# Designing an antibody Fv against a BamE domain-containing protein

Target, an outer membrane protein assembly factor BamE domain-containing protein from Gammaproteobacteria: MNIYPKVGIDNIQLGMNRRQVTDILGEPLEINTEKGDVEWVYTQNLELSFQREDLYLLGVITIGCKSARLYSKRIIGCNEGELTNIFPFLSLEDDFEEFGKDYVSQEKELSVWVTDGNVTNVSIFPEYDSTGEIPIWPKLSTVQI

Starting Fv (chains numbered sequentially; H: marks heavy-chain residues, L: light-chain residues, and target residues have no prefix): VH: QVQLVQSGGGLVKPGGSLRLSCAASGFTFSKRYMSWIRQAPGKGLEWVSDINSDGSDIEYADFVKGRLTISRDNVKNSMYLHMNSLRVEDTAVYYCARGLVKLEVWGQGTLVTVSA VL: EIVMTQSPGTLSLSPGETATLSCRASQMIDKLFLAWYQQRRGQAPRLLIYGGSMRLTDTPDRFRGSGSGTDFILTISRLEPEDFAVYYCQYAEDYPITFGQGTKLEIK

Backbone model:
């Protein structure tokens, strides 16, 4: 599985609607709803978020699969002490102690979670407009084939 | 002390083979990216290959693909460069280094001479 | 492939002077993947600066990295005798990882 910041993963892109996603991945294992926002849970630690404010377009992809690659390098299970020597665009945003740490890149629109000294998941987001509020969705023309 | 100690190398004829070794101490080797860098006599630095902590990610420069093989043994805290089908242009000092984006620790270098 | 071109090839200065070493990328790069190395004669290279401008703890503050986009500078103020060496820039954002060809800083 390849992670493409601001775009998506392999055959799933940010900005897809739920029907487009089910046509590719099938039905999710779990559907979680919180305050009107929808999260789909798939196998291999893949989670997809469809928020009301985005008209339920795919706005967050969260990846925990050990085979996942970011810039051609494996990231899940990466040691925290090595993280910035592999991905120097990441910086520590928040430290929640025993609950984990959040490393982020605003330029690349991604967040990397560290638990017990190792990366447990990566979340990717769309590019946002100059106000920081409206997603600029990637083109879908290449993924549907 | 954080240290990389290299061994192997020497004089070989074109088409010959060598194995270079890089022994690590003073840090947790099994958690670190490792790289090979070479330097031909009187020339600059040239990236050869790198390998991630568990050996699941390996990259090679185009000029060495199919001839050189990087490996690591995390029990022995050692990295290797297996060199086959050597050419005269492979003559260089070979350095092992810890890291990928920033090469923080360097071995002393090992000279490989390929000469007819 | 990103080609890193260093200039000048050789820079002749005296101790106490300021050296300015240039590294130009063939296209715009993320400075966070740019590093500078020093190699004294007969020694292995040594990392001085990473992320374009960040010094290692043991790098003297007279070494300063700057620049962005395609143009990067290593400035060495108040040159000491041990600073006369060859300097390399490195780009490591994507493969292949590339070095500049080096700038030799020698005593005038």
């Amino acid at each position: 599985m390849n992670i493409y910041p601001k775009v998506g993963i392999d055959n799933i892109q940010l900005g897809m609607n739920r029907r487009q996603v089910t046509d590719i991945l099938g039905e999710p294992l779990e559907i979680n709803t919180e305050k009107g926002d929808v999260e789909w849970v798939y196998t291999q630690n893949l989670e997809l978020s469809f928020q009301r404010e985005d008209l339920y377009l795919l706005g967050v992809i969260t990846i925990g699969c050990k085979s996942a690659r970011l810039y051609s390098k494996r990231i899940i299970g990466c040691n925290e002490g090595e993280l910035t020597n592999i991905f120097p665009f990441l910086s520590l945003e928040d430290d929640f102690e025993e609950f984990g740490k959040d490393y982020v890149s605003q330029e690349k629109e991604l967040s990397v979670w560290v638990t017990d000294g190792n990366v447990t998941n990566v979340s990717i987001f769309p590019e946002y407009d100059s106000t920081g509020e409206i997603p600029i969705w990637p083109k879908l023309s290449t993924v549907q084939i | 002390q954080v240290q990389l100690v290299q061994s192997g190398g020497g004089l070989v004829k074109p088409g010959g083979s060598l194995r270079l070794s890089c022994a690590a101490s003073g840090f947790t080797f099994s958690k670190r990216y490792m790289s090979w860098i070479r330097q031909a006599p009187g020339k600059g630095l040239e990236w050869v290959s790198d390998i991630n902590s568990d050996g699941s990610d390996i990259e090679y420069a185009d000029f060495v693909k199919g001839r050189l093989t990087i490996s690591r043994d995390n029990v022995k805290n050692s990295m290797y460069l297996h060199m086959n089908s050597l050419r005269v242009e492979d003559t260089a000092v070979y350095y092992c280094a810890r890291g990928l984006v920033k090469l923080e620790v360097w071995g002393q270098g090992t000279l490989v001479t390929v000469s007819a | 492939e990103i080609v890193m071109t260093q200039s000048p090839g050789t820079l002749s200065l005296s101790p106490g002077e300021t050296a300015t070493l240039s590294c130009r990328a063939s296209q715009m790069i993320d400075k966070l993947f740019l590093a500078w190395y020093q190699q004294r004669r007969g020694q292995a290279p040594r990392l001085l600066i990473y992320g374009g401008s960040m010094r290692l703890t043991d790098t003297p503050d007279r070494f300063r990295g700057s620049g962005s986009g395609t143009d990067f500078i290593l400035t060495i103020s108040r040159l000491e005798p041990e600073d006369f060496a060859v300097y390399y820039c490195q780009y490591a954002e994507d493969y292949p990882i590339t070095f500049g060809q080096g700038t030799k800083l020698e005593i005038k």

All structures and effects here are computed by structure prediction, not measured.

## Round 1: H:V101T

H:V101T gives a predicted gain over the starting design. In CDR-H3, the valine lies against N85, I86 and P88, with its backbone hydrogen-bonded to N85. Threonine loses the I86 contact but adds a hydrogen bond to the N85 backbone. A hydroxyl on a similarly shaped side chain probably suits this partly polar spot. The change is carried forward.

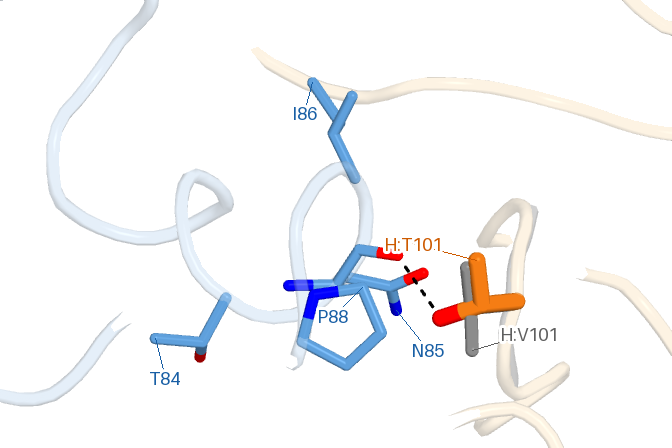
H:V101T beside T84, N85, I86 and P88, with the old side chain in gray, the new one in orange and target residues in blue. Only one of the repeated predictions is pictured each time, with dashes for its possible hydrogen bonds; the text goes by what most predictions agree on, which may be fewer bonds.

## Round 2: H:L100S + H:T101S

This pair brings a large predicted loss against the running best. H:L100 rests on K73 and I86, and H:T101 on N85 and P88. With two serines, the model cannot place the Fv reliably, perhaps because CDR-H3 has too little nonpolar surface left.

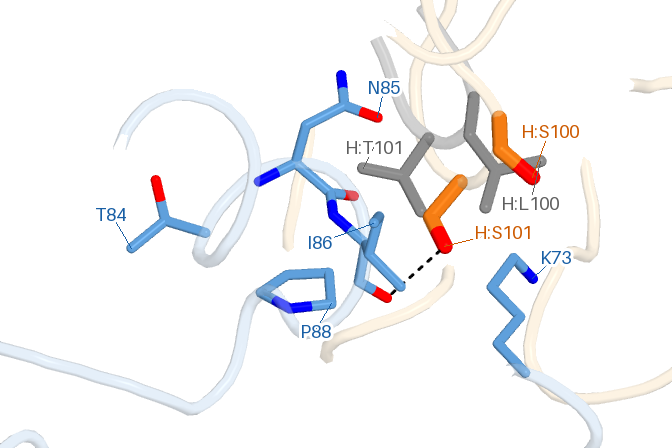
H:L100S + H:T101S near K73, T84, N85, I86 and P88.

## Round 3: H:D57N + H:L100K

The predicted loss from H:D57N + H:L100K is large. No dependable binding mode emerges. Asparagine cannot keep the salt bridge that H:D57, in CDR-H2, forms with R69, while lysine brings a positive charge to a position touching K73 and I86. Either could be responsible.

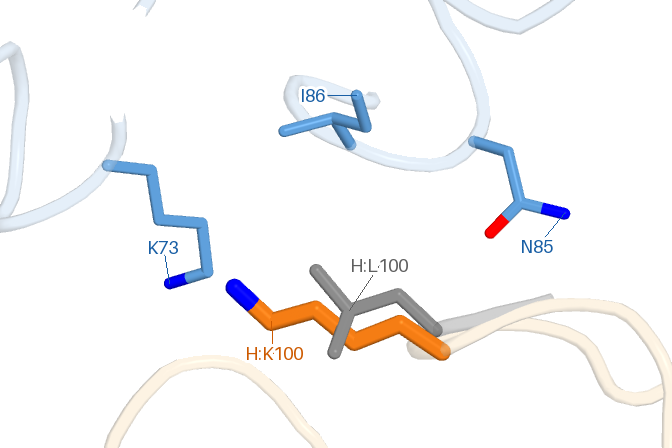
H:L100K laid onto the earlier design's pose, near K73, N85 and I86.

## Round 4: H:E104L + L:F33V

Together these leave the prediction essentially unchanged. Leucine gives up the hydrogen bond from H:E104 to N85, and the smaller valine in CDR-L1 keeps P88 but loses F89. New contacts elsewhere, including a salt bridge from H:R32 to E82, may compensate. Neither change is kept.

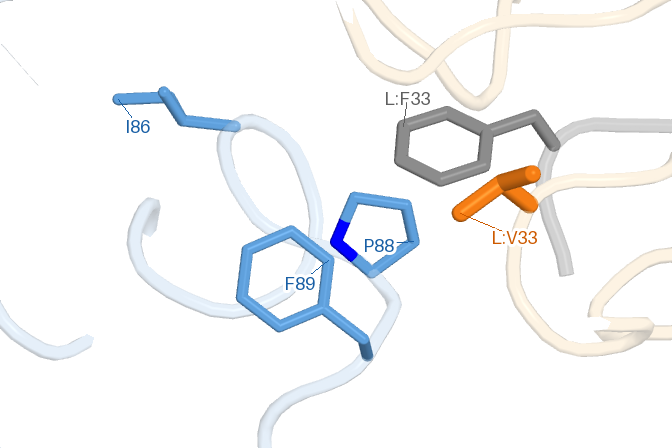
L:F33V near I86, P88 and F89.

## Round 5: H:L100V + L:L32Y

A predicted gain follows from H:L100V + L:L32Y. Valine preserves the leucine's contacts with K73 and I86. In CDR-L1, L:L32 touches P88 and F89, whereas the longer tyrosine spans F89, E107 and K108 and hydrogen-bonds to E107. Nearby, L:D30 gains a salt bridge to K108, while H:T101 trades hydrogen bonds with N85 for one to the I86 backbone.

The tyrosine's ring and hydroxyl plausibly suit a patch that is both aromatic and charged, although this round cannot separate the two changes. Both enter the running best.

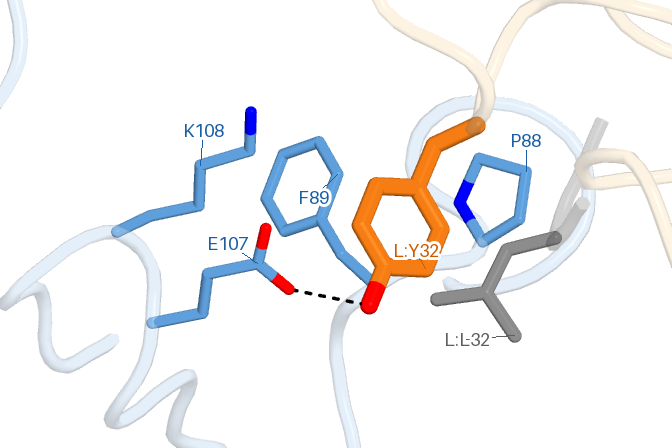
L:L32Y with P88, F89, E107 and K108.

## Round 6: H:G99L

H:G99L produces a predicted loss. This CDR-H3 glycine only grazes N85, and leucine adds contact with E82 and N85. However, H:Y33 no longer packs against E82, and H:V100 leaves I86. The added bulk seems to displace its neighbours from the target's helix, so glycine stays.

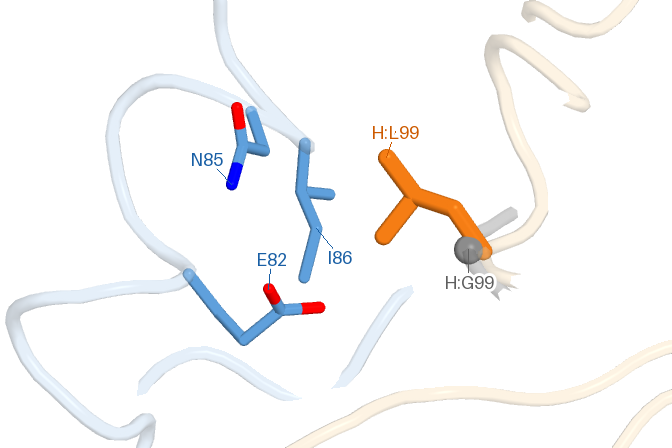
H:G99L facing E82, N85 and I86.

## Round 7: L:Y32L + L:E93D

Here the model predicts a large loss. Leucine keeps F89 but loses the tyrosine's contacts with E107 and K108, and L:D30 ends up near the like-charged E107. In CDR-L3, L:E93 lies on Y71 and makes a backbone hydrogen bond to K73; the shorter aspartate hardly reaches either. Both light-chain loops lose contacts, so both changes may contribute.

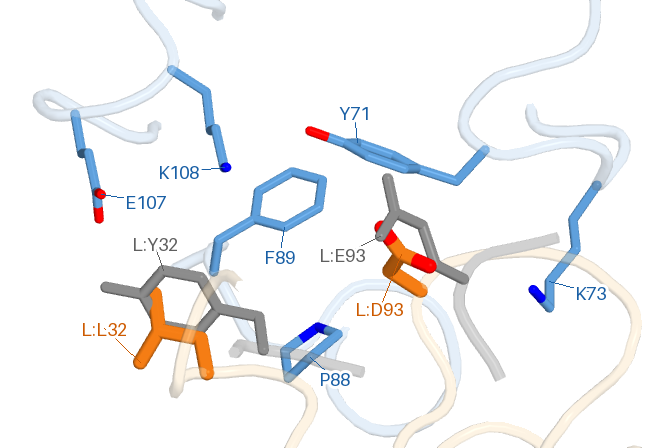
L:Y32L + L:E93D among Y71, K73, P88, F89, E107 and K108.

## Round 8: L:D30L

On its own, L:D30L causes a large predicted loss. Leucine lies against Y71 and K108 but cannot form the aspartate's salt bridge with K108. Nonpolar contact appears to be a poor substitute for that charge pair.

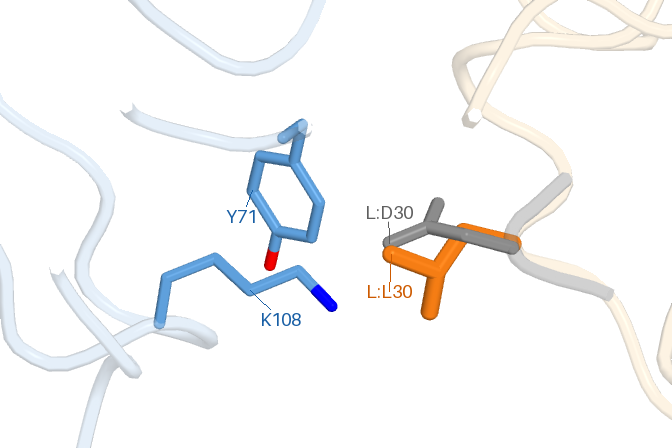
L:D30L next to Y71 and K108.

## Round 9: H:R32K + H:G99R

The result is a large predicted loss. In CDR-H1, lysine touches E82 in place of the hydrogen bond from H:R32 to the G81 backbone. H:R99 forms a salt bridge with E82, yet H:Y33 loses its backbone hydrogen bond to that residue, and H:V100 and H:T101 both stop packing on I86. As in round 6, filling the glycine's place may cost more than it adds.

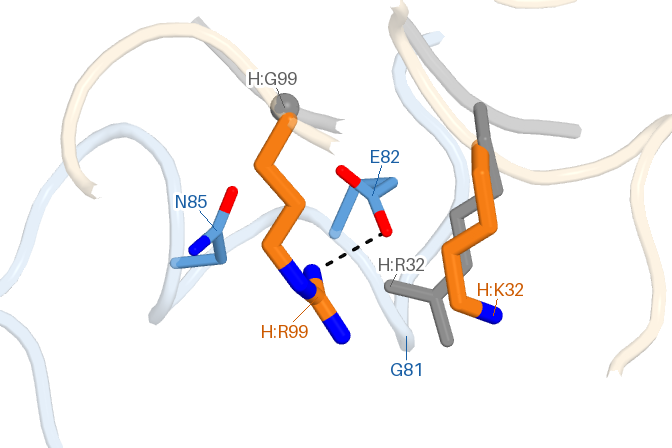
H:R32K + H:G99R near G81, E82 and N85.

## Round 10: H:R32A + L:Y32A

Two alanines yield a predicted loss. H:A32 lacks the arginine's hydrogen bond to G81 and scarcely meets E82. L:A32 still touches F89 but falls short of E107 and K108. Lost reach is a likely cause, though its share at each position is unknown.

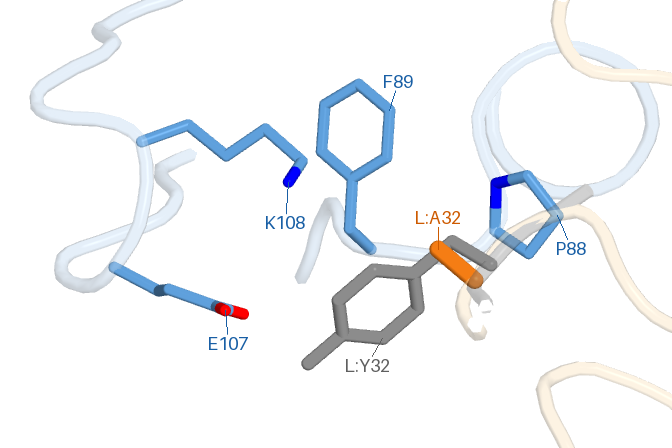
L:Y32A with P88, F89, E107 and K108.

## Round 11: L:D30H + L:D94N

With these changes comes a large predicted loss. In CDR-L3, asparagine retains the hydrogen bond from L:D94 to S72. Histidine at L:30 hydrogen-bonds to K108 but no longer forms a salt bridge. Taken with round 8, this suggests that L:30 needs its negative charge, although a cost from L:D94N cannot be excluded.

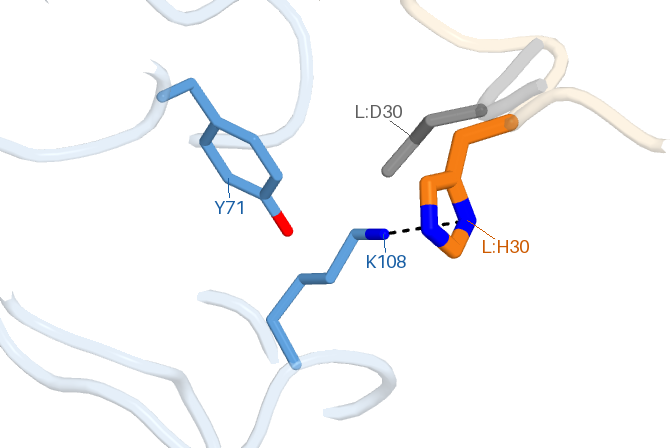
L:D30H beside Y71 and K108.

## Round 12: H:T101F

H:T101F leads to a large predicted loss. Threonine hydrogen-bonds to the I86 backbone and touches I86 and P88. Phenylalanine lies against K73 and I86, losing both the hydrogen bond and P88. The site seems better suited to a compact side chain with a hydroxyl than to a bulky ring.

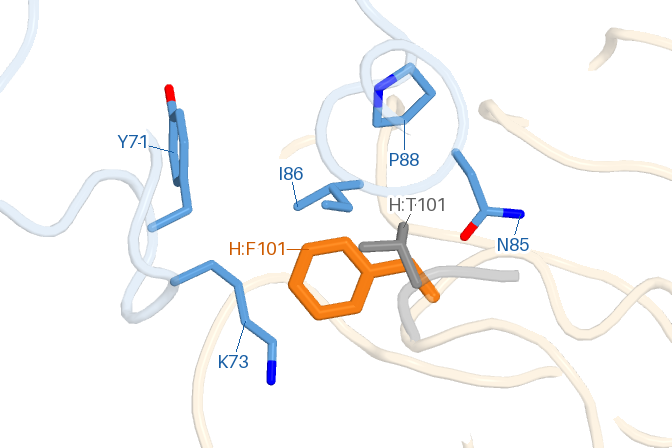
H:T101F among Y71, K73, N85, I86 and P88.

## Round 13: H:D57K + L:Y50R

For this pair, the predicted loss is large. The Fv has no trustworthy placement, so only the old contacts offer clues. H:D57 pairs with R69 and lies against R74, both of which would probably repel a lysine. Arginine also replaces the framework ring that L:Y50 rests on P88.

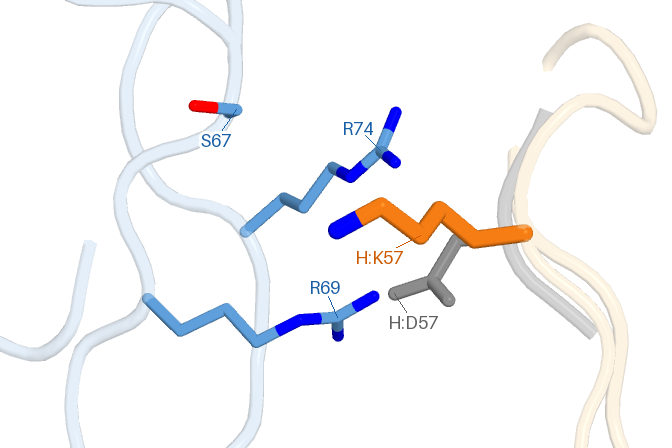
H:D57K laid onto the earlier design's pose, near S67, R69 and R74.

## Round 14: H:T101R + L:F33N

A large predicted loss accompanies H:T101R + L:F33N. The modelled arrangement is too uncertain to give new contacts. Arginine may be too long and charged for the threonine's place by I86 and P88, and asparagine removes the ring that L:F33 sets against Y71 and F89.

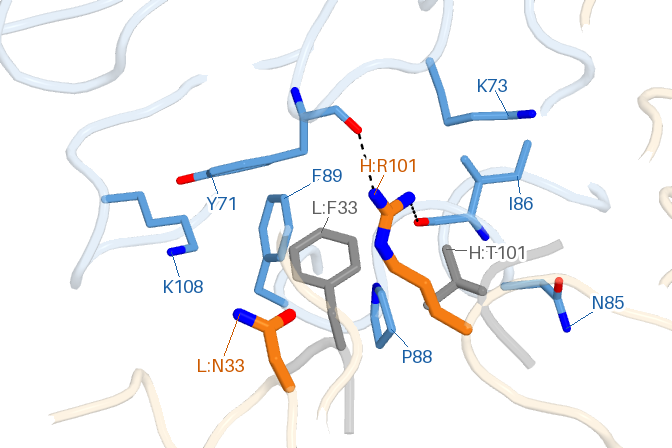
H:T101R + L:F33N near Y71, K73, N85, I86, P88, F89 and K108.

## Round 15: H:T101D

This single change registers a large predicted loss. Again the model finds no reliable pose. Aspartate is near threonine in size, but it is charged and normally cannot donate a side-chain hydrogen bond to a backbone carbonyl. That probably fits poorly beside the nonpolar I86 and P88.

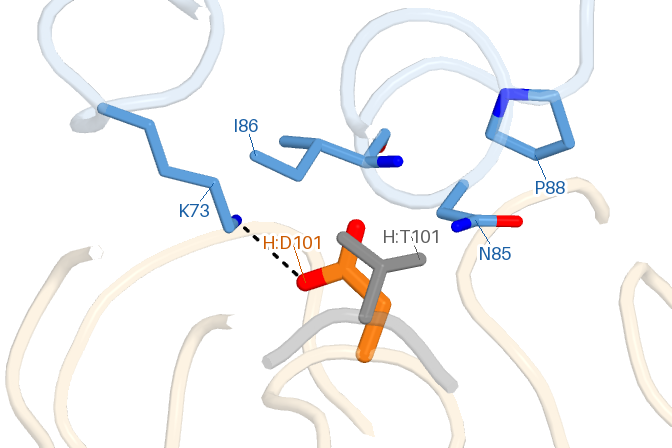
H:T101D near K73, N85, I86 and P88.

## Round 16: H:K31D + H:R32F

These CDR-H1 changes deliver a predicted gain. H:D31 touches N79 as the lysine does, and H:F32 lies against E82 instead of hydrogen-bonding to G81. H:Y33 gains a hydrogen bond to the R74 backbone, and H:T101 gains one to the N85 backbone, though H:K102 and H:E104 each lose one to N85.

The loop may sit better with the ring, or with less positive charge, but the contacts do not settle which change matters. Both are carried forward.

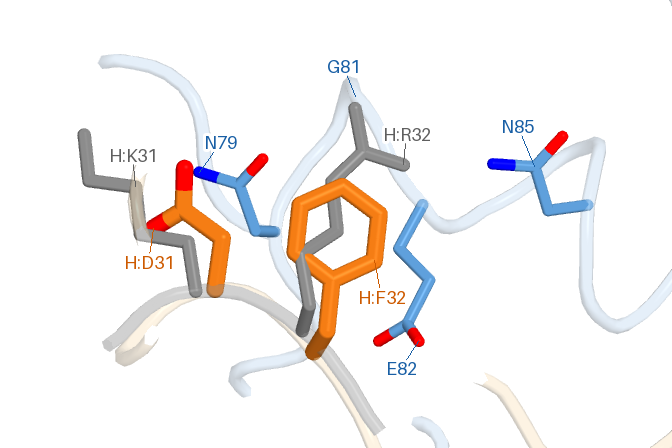
H:K31D + H:R32F with N79, G81, E82 and N85.

## Round 17: H:F32R + L:Y32L

Restoring these two starting residues gives a predicted loss. Arginine makes only marginal contact with G81 and E82, where phenylalanine packs on E82. Leucine keeps just F89 of the tyrosine's contacts with P88, F89, E107 and K108. This is consistent with both rings helping, without isolating either.

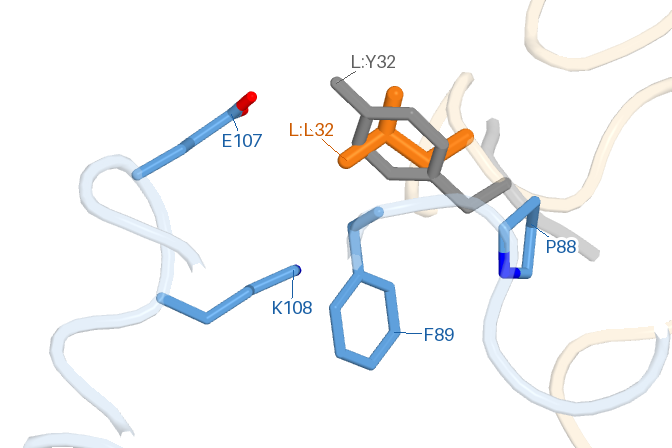
L:Y32L against P88, F89, E107 and K108.

## The best design

The round 16 design is the best overall, with a confidently modelled interface and a large predicted gain over the start. It carries H:K31D + H:R32F + H:L100V + H:V101T + L:L32Y.

Final sequence: VH: QVQLVQSGGGLVKPGGSLRLSCAASGFTFSDFYMSWIRQAPGKGLEWVSDINSDGSDIEYADFVKGRLTISRDNVKNSMYLHMNSLRVEDTAVYYCARGVTKLEVWGQGTLVTVSA VL: EIVMTQSPGTLSLSPGETATLSCRASQMIDKYFLAWYQQRRGQAPRLLIYGGSMRLTDTPDRFRGSGSGTDFILTISRLEPEDFAVYYCQYAEDYPITFGQGTKLEIK

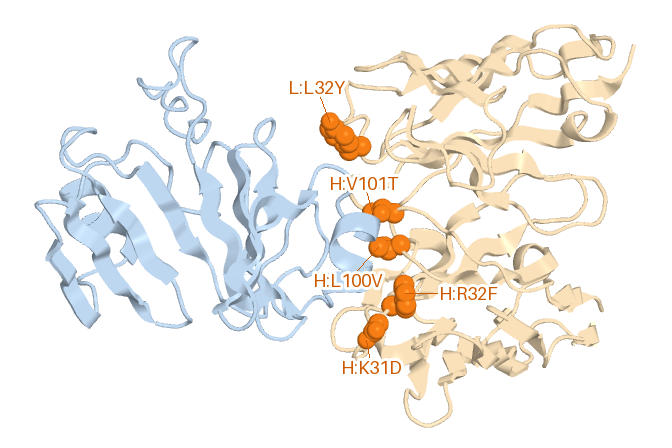
The whole final complex, with the target in pale blue, the binder in pale orange and side chains that differ from the start as orange spheres.

## What this target wants from a binder

Around K73 and the helical E82, N85 and I86, the predictions favor a compact CDR-H3: glycine at H:99, a branched nonpolar residue at H:100, and threonine at H:101 to hydrogen-bond with the target's backbone. H:Y33 supports this region, and H:D31 with H:F32 is favored as a pair beside N79 and E82.

Across Y71, P88 and F89, the best modelled interface uses the aromatic L:Y32, L:F33 and L:Y50, with the L:Y32 hydroxyl reaching E107. The predictions also favor acidic side chains facing the target's basic ones, L:D30 for K108 and H:D57 for R69, although H:57 only ever changes alongside another position.

They disfavor bulk at H:99, large or charged residues at H:101, small polar or positive residues at H:100 in the pairs tried, and removal of either salt bridge. Added contacts are not enough for a predicted gain when they come at the expense of a charge pair or the close fit against I86.